Q: A glutamate on a helix of the target sits among the side chains of a 66-residue minibinder. The target is KdsC, the 3-deoxy-D-manno-octulosonate 8-phosphate phosphatase from Pseudomonadota.

Target sequence: MTTATAKAARVRLMGFDVDGVLTDGRLYYGPEGDTLKAFHTLDGHGLKLLARAGIEPIVISGRTSAALARRCAELGLPLAMGIEDKHAEMATRLAARGLGFEAAGYMGDDVVDLPLMLSCGFSAAPADAHELVKSRADWIAPRPGGRGAVRALCDFLLHAQGRWDELLAPYLRAP

Starting binder: GLEYIDKMKELLKTAKLSKEFKKIFKSIIKKYEENAKEYGKISKKPQKTYTKDAFEEFKESVKKYQ

The two are predicted to dock like this:
């Protein structure tokens, strides 16, 4: 069992950055500002499976976005938008659940994410994250942000916690 | 073994990088090796397909710092 797997097995609250993690990092500005985001359907289903396994996903963004709010609502995901201090936000969310940082994870893509990533018991980065972030992450996704990186992490977490076969078995049977 | 991870190692051997950046990229390769081992247990898919995107990102990153 690898060090990343051992750390992943302890995660109860898994945080996800948005831009460059759930998306490819592009911002789409129109006359009304940053109104569009492109999300990946595989990531959405992975997050639903993660929640079903009792590994609570939470989305934390320094930006505000109606598109993000709508996506999180349809997936049933806890969301914190407009967050200046992601570490403080995660600490608040952990305390509300009676958890410490050893039970936390975070997936981030840029150096501003490092303080939170280094504090969490488990950290992950997409394949196209900043090199310093990848060098410090416990686990690096084999796919880029917005193109299945989050899904790959969800699959890995389900495996690390022994929930893969149980949750995926229904999809392997004919109706 | 994993063809794309071997390609990363070969690329790093010939890259003109500072000692500090070589250390960073070696750390990244090590994590991909560990991930590939665990990913094979999960997906039952060939590791080659799963790590192709990672190699392309690695190649671009190394090029950036040469």
């Amino acid at each position: 069992m690898t060090t990343a797997t051992a750390k992943a097995a302890r995660v109860r609250l898994m945080g996800f950055d948005v831009d460059g993690v759930l998306t490819d990092g592009r911002l789409y500005y129109g006359p009304e500002g940053d109104t569009l985001k492109a999300f990946h359907t595989l990531d959405g289903h992975g997050l639903k499976l993660l929640a079903r396994a009792g590994i609570e996903p939470i989305v934390i963004s320094g930006r505000t976005s109606a598109a993000l709010a709508r996506r999180c609502a349809e997936l049933g995901l806890p969301l914190a938008m407009g967050i200046e201090d992601k570490h403080a936000e995660m600490a608040t969310r952990l305390a509300a659940r009676g958890l410490g940082f050893e039970a936390a994870g975070y997936m981030g893509d840029d150096v501003v994410d490092l303080p939170l990533m280094l504090s969490c018991g488990f950290s992950a980065a997409p394949a196209d994250a900043h090199e310093l972030v990848k060098s410090r992450a416990d686990w690096i996704a084999p796919r880029p942000g917005g193109r299945g990186a989050v899904r790959a992490l969800c699959d890995f977490l389900l495996h690390a916690q022994g929930r893969w076969d149980e949750l995926l078995a229904p999809y392997l049977r004919a109706p | 073994g994993l063809e794309y991870i071997d390609k990363m190692k070969e690329l790093l051997k010939t890259a003109k990088l500072s000692k500090e950046f070589k250390k960073i990229f070696k750390s990244i390769i090590k994590k991909y090796e560990e991930n590939a081992k665990e990913y094979g247990k999960i997906s039952k898919k060939p590791q080659k397909t799963y790590t192709k995107d990672a190699f392309e990102e690695f190649k671009e990153s190394v090029k950036k710092y040469q």

How do they meet?

A: That glutamate is the target's E131, surrounded by binder I24 and F25 from helix 2 and S61, K64 and Y65 from helix 3. These helices also run along the target loop from A137 to P144. All structures and binding outcomes here come from computation rather than measurement.

Q: The starting binder is the first working design. What does K to F at position 31 do?

A: Predicted affinity falls sharply. Binder K31, in helix 2, hydrogen bonds to the target backbone at K134, S135 and A137 and lies against A137 and I140. Phenylalanine's side chain cannot make those bonds, which may be why the variant has no reliable placement.

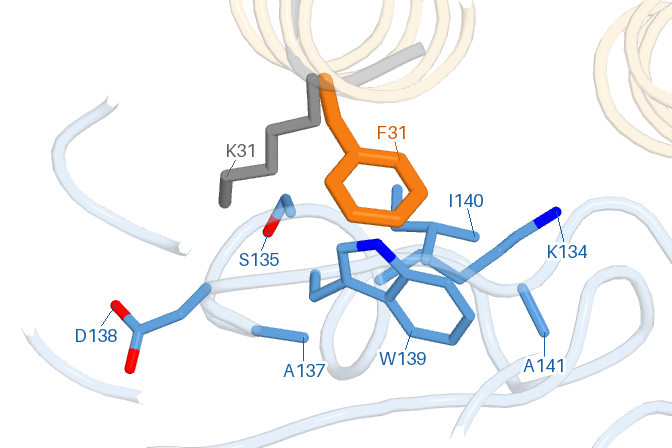
K (gray) to F (orange) at position 31, overlaid on the earlier pose, with target residues including K134, S135 and A137 in blue. Here and below, any dashes link polar atoms that lie close in one sampled model; only those that persist from model to model count as bonds in the text.

Q: And E to T at position 38, further along helix 2?

A: Predicted affinity is about level, so E38 stays. Threonine keeps the contact with target F156 but loses the hydrogen bond to target H159, while binder S27 gains a contact with target S135.

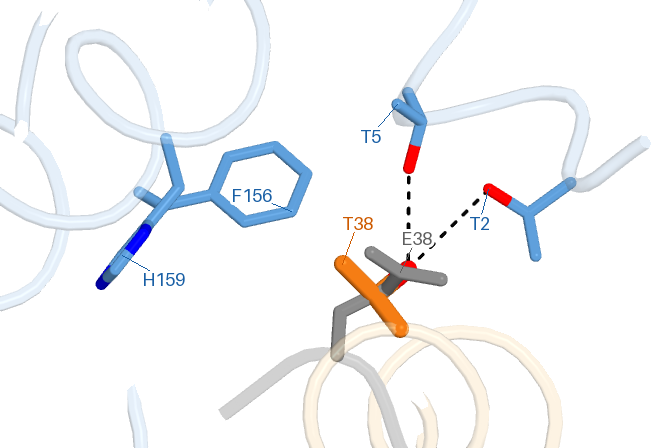
E to T at position 38, with target T5, F156 and H159.

Q: What about K to Y at position 31?

A: It comes out far behind in the prediction, with no dependable binding arrangement. Tyrosine can donate a hydrogen bond, but its rigid ring probably cannot reach the target backbone the way flexible lysine does.

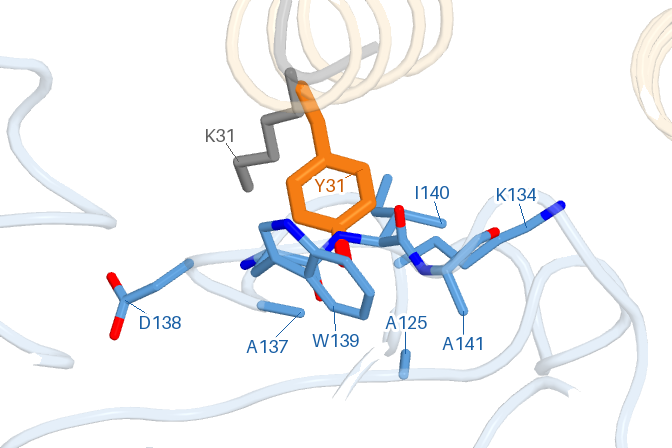
K to Y at position 31, overlaid on the earlier pose, with target K134, A137 and I140.

Q: How does N to Y at position 35 fare?

A: Predicted affinity falls. Binder N35, in helix 2, rests against target W139 and hydrogen bonds to the backbone of target I140. The variant's placement is uncertain, perhaps because a large ring cannot fit where the small amide does.

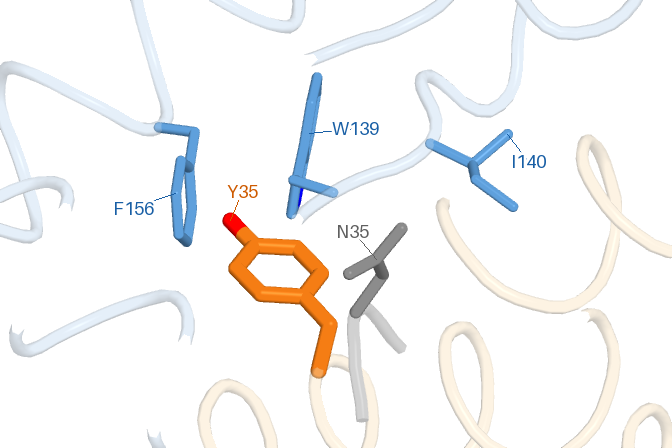
N to Y at position 35, with target W139, I140 and F156.

Q: What follows from E to L at position 38?

A: The variant comes out behind in the prediction. Like threonine, leucine touches target F156, drops the bond to target H159 and brings binder S27 against target S135. The contacts do not explain why the two substitutions fare differently.

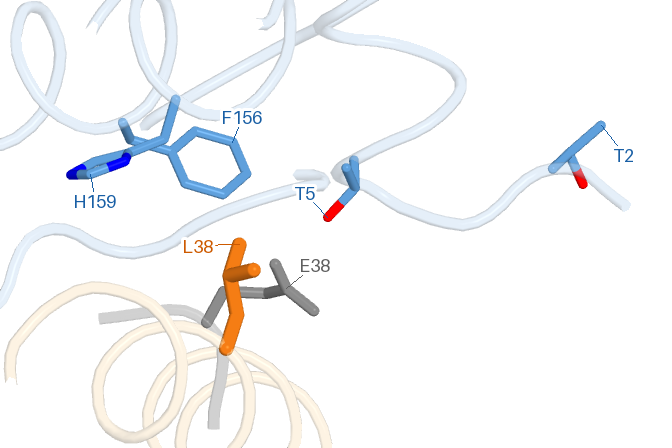
E to L at position 38, with target T5, F156 and H159.

Q: And K to E at position 31?

A: Predicted affinity falls steeply, and no clear pose emerges. Lysine's positive amine suits backbone carbonyl oxygens, whereas glutamate cannot donate hydrogen bonds to them and is likely repelled.

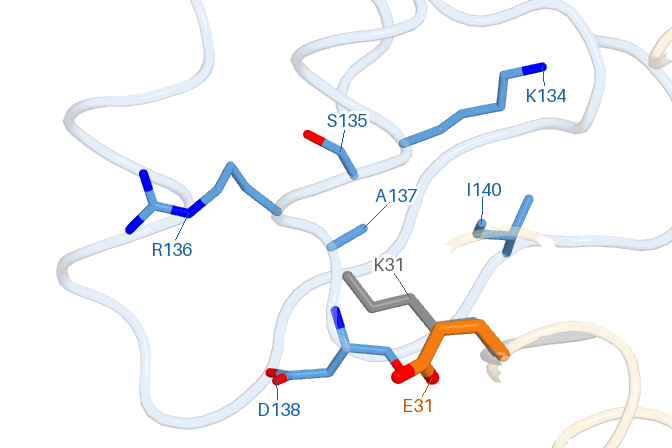
K to E at position 31, overlaid on the earlier pose, with target K134, S135 and A137.

Q: In helix 3, what does Y to R at position 65 do?

A: It lands far behind in the prediction. Binder Y65 both lies against target E131 and hydrogen bonds to it. Arginine could in principle pair with glutamate, yet the variant cannot be placed reliably, suggesting that opposite charge is no substitute for tyrosine's shape.

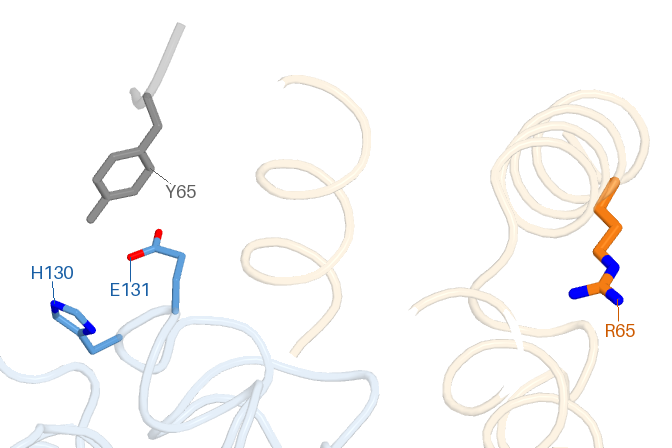
Y to R at position 65, overlaid on the earlier pose, with target H130 and E131.

Q: What about D to N at position 53, in the same helix?

A: Predicted affinity rises, and this becomes the working design. Binder D53 touches target R143 and P144 and forms a salt bridge with R143; neutral N53 touches target P142 instead. The salt bridge appears dispensable, and losing it may let the binder settle differently along the loop. In this design, binder Y50 gains a hydrogen bond to the backbone of target I140, and binder N35 to that of target D138.

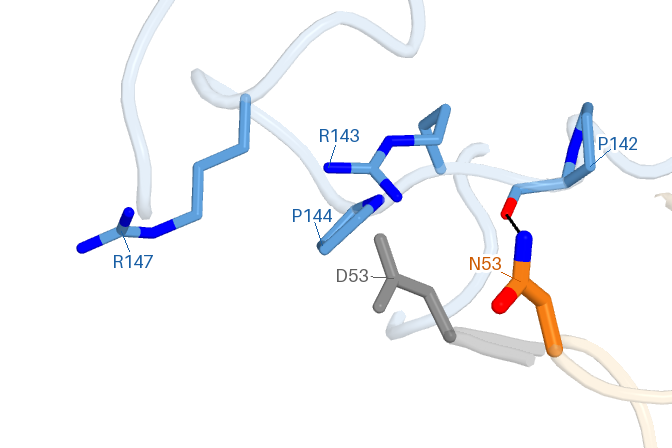
D to N at position 53, with target P142, R143 and P144.

Q: With N53 carried forward, how does Y to N at position 65 fare?

A: Predicted affinity falls a long way, and the pose becomes uncertain. Asparagine can hydrogen bond, but is probably too short to replace the ring and hydroxyl against target E131.

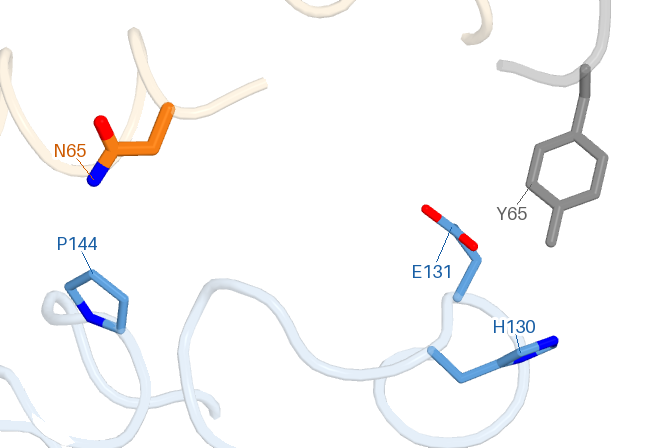
Y to N at position 65, overlaid on the earlier pose, with target H130, E131 and P144.

Q: And K to Q at position 31?

A: That comes out far behind in the prediction. In the working design, K31 hydrogen bonds to the backbone of target A137 and leans on target A137 and I140. Glutamine keeps the bond but loses the packing. A donor alone seems insufficient, so lysine's length, its charge or both may matter.

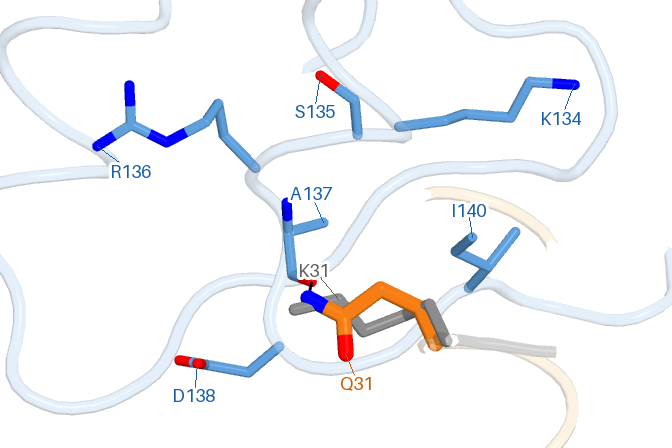
K to Q at position 31, with target A137, D138 and I140.

Q: What does the round with N to D at position 35 show?

A: A large fall in predicted affinity. Binder N35 now bonds to the target backbone at D138 and I140 while touching W139, but the variant has no settled position. Aspartate is nearly the same size, so the likely cause is the lost amide donor or the added negative charge.

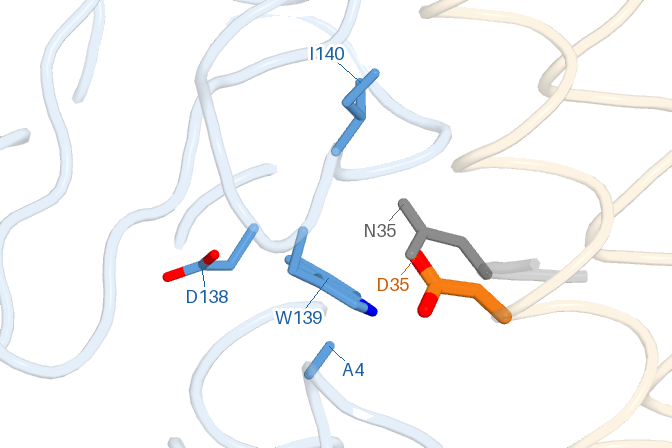
N to D at position 35, with target D138, W139 and I140.

Q: What about I to P at position 42, in helix 2?

A: Predicted affinity falls heavily. Binder I42 nestles against target F156 and H159, and its backbone hydrogen bonds to H159. Proline lacks a backbone amide hydrogen and tends to distort helices, which could explain why no trustworthy pose remains.

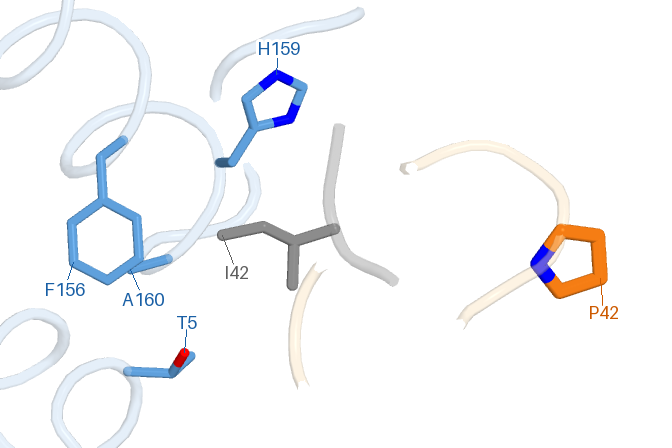
I to P at position 42, overlaid on the earlier pose, with target F156 and H159.

Q: And F to I at position 25?

A: The substitution comes out far behind in the prediction, leaving the binder's placement in doubt. Binder F25 lies against target E131. Isoleucine is also hydrophobic, so the ring's size and flat shape probably count, either at the interface or within the binder's own fold.

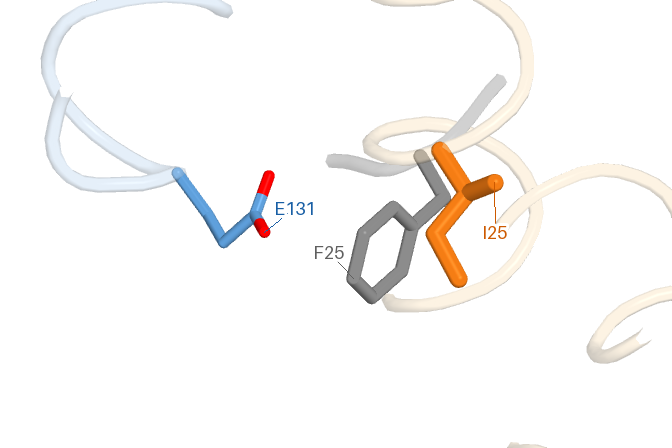
F to I at position 25, with target E131.

Q: How does Y to F at position 50, in helix 3, turn out?

A: Predicted affinity falls sharply. The ring still touches target P142, and binder E57 gains a contact with target P144, but the hydrogen bond to the backbone of target I140 disappears. Since only a hydroxyl is removed, that bond is the likely explanation.

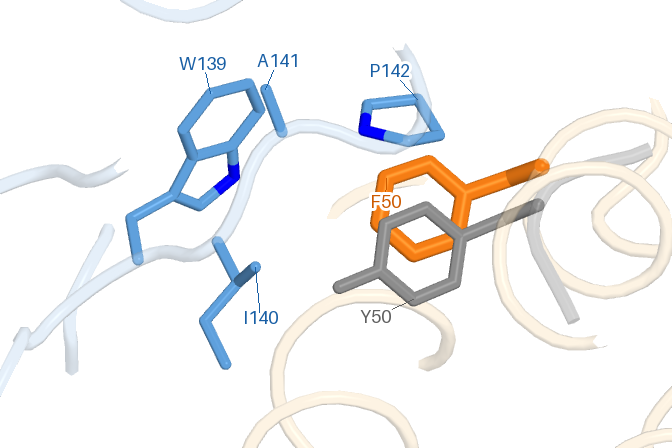
Y to F at position 50, with target I140, A141 and P142.

Q: And E to Y at position 57, also in helix 3?

A: It comes out ahead in the prediction and joins N53 in the working design. Both side chains touch target A127, so the contacts leave the gain unexplained. A neutral ring may simply suit alanine's nonpolar surface better than a carboxylate does.

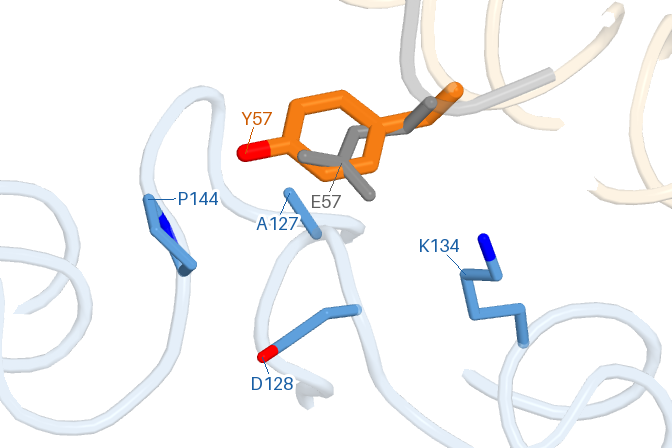
E to Y at position 57, with target A127, D128, K134 and P144.

Q: On this working design, what does K to F at position 31 do?

A: Predicted affinity again falls steeply, with no convincing pose. N53 and Y57 apparently cannot compensate for giving up lysine's contacts with target A137 and I140.

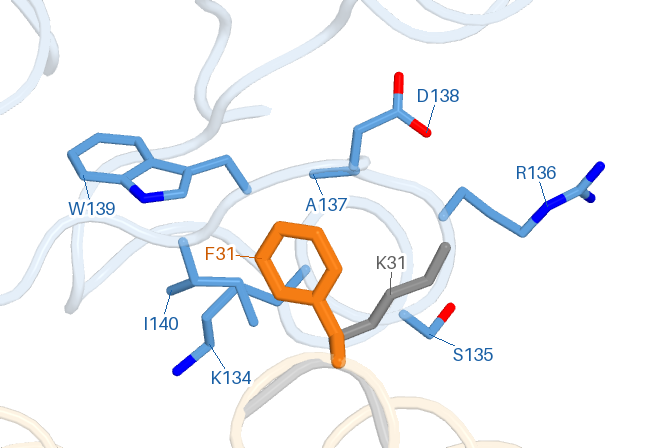
K to F at position 31, overlaid on the earlier pose, with target K134, A137 and I140.

Q: What about T to K at position 14, in helix 1?

A: Predicted affinity is essentially unchanged, and T14 stays. Neither residue makes lasting contact with the target. Binder N53 picks up a hydrogen bond to the backbone of target P142, without evident benefit.

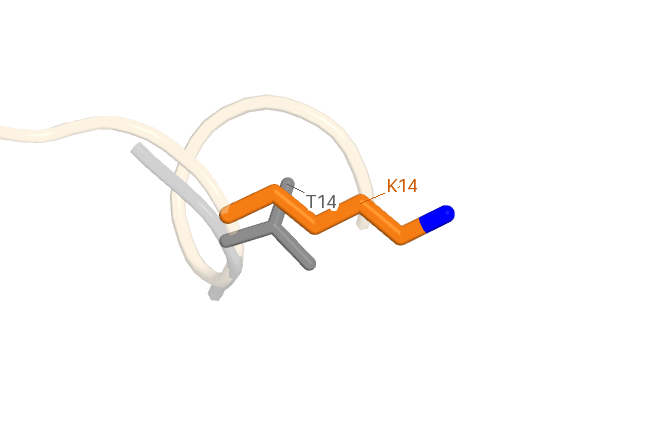
T to K at position 14, with no target residue near enough to draw.

Q: And S to T at position 61?

A: This round ends far behind in the prediction. Binder S61 sits against target E131 and hydrogen bonds to it, whereas threonine only grazes target E131 and K134. Its extra methyl may keep the hydroxyl from lining up. Elsewhere, binder S43 gains contact with target H159, and binder S27 loses its packing against target S135.

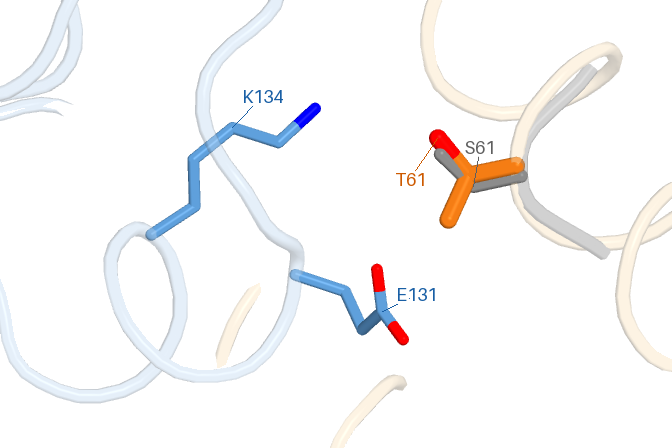
S to T at position 61, with target E131 and K134.

Q: Which design is best overall?

A: The one carrying D to N at position 53 and E to Y at position 57. It comes out far ahead of the start in the prediction, with a confidently modelled interface. In it, binder N53 has no steady target contact, and binder E38 hydrogen bonds to target T5.

Final binder: GLEYIDKMKELLKTAKLSKEFKKIFKSIIKKYEENAKEYGKISKKPQKTYTKNAFEYFKESVKKYQ

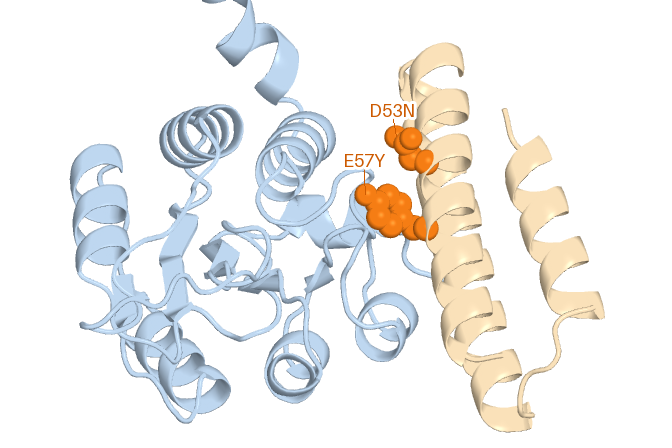
The whole final complex, with the target pale blue, the binder pale orange and the substituted binder side chains N53 and Y57 as orange spheres.

Q: So what does this target want from a binder?

A: The predictions favor side chains that hydrogen bond to the target's loop backbone from A137 to I140: a long, positive lysine at binder position 31, a small neutral amide at 35 and a tyrosine with its hydroxyl at 50. Around target E131, they favor a phenylalanine ring at binder position 25, a small serine at 61 and tyrosine at 65. Binder I24 and K64 also meet that glutamate, but are untested.

They also prefer asparagine at binder position 53 and tyrosine at 57 over the original acids, and they tolerate threonine at 38 and lysine at 14. The choices they disfavor are rings, glutamate or glutamine at 31, tyrosine or aspartate at 35, leucine at 38 and proline at 42. Even conservative substitutions at 25, 35, 50 and 61 carry a large cost in predicted affinity.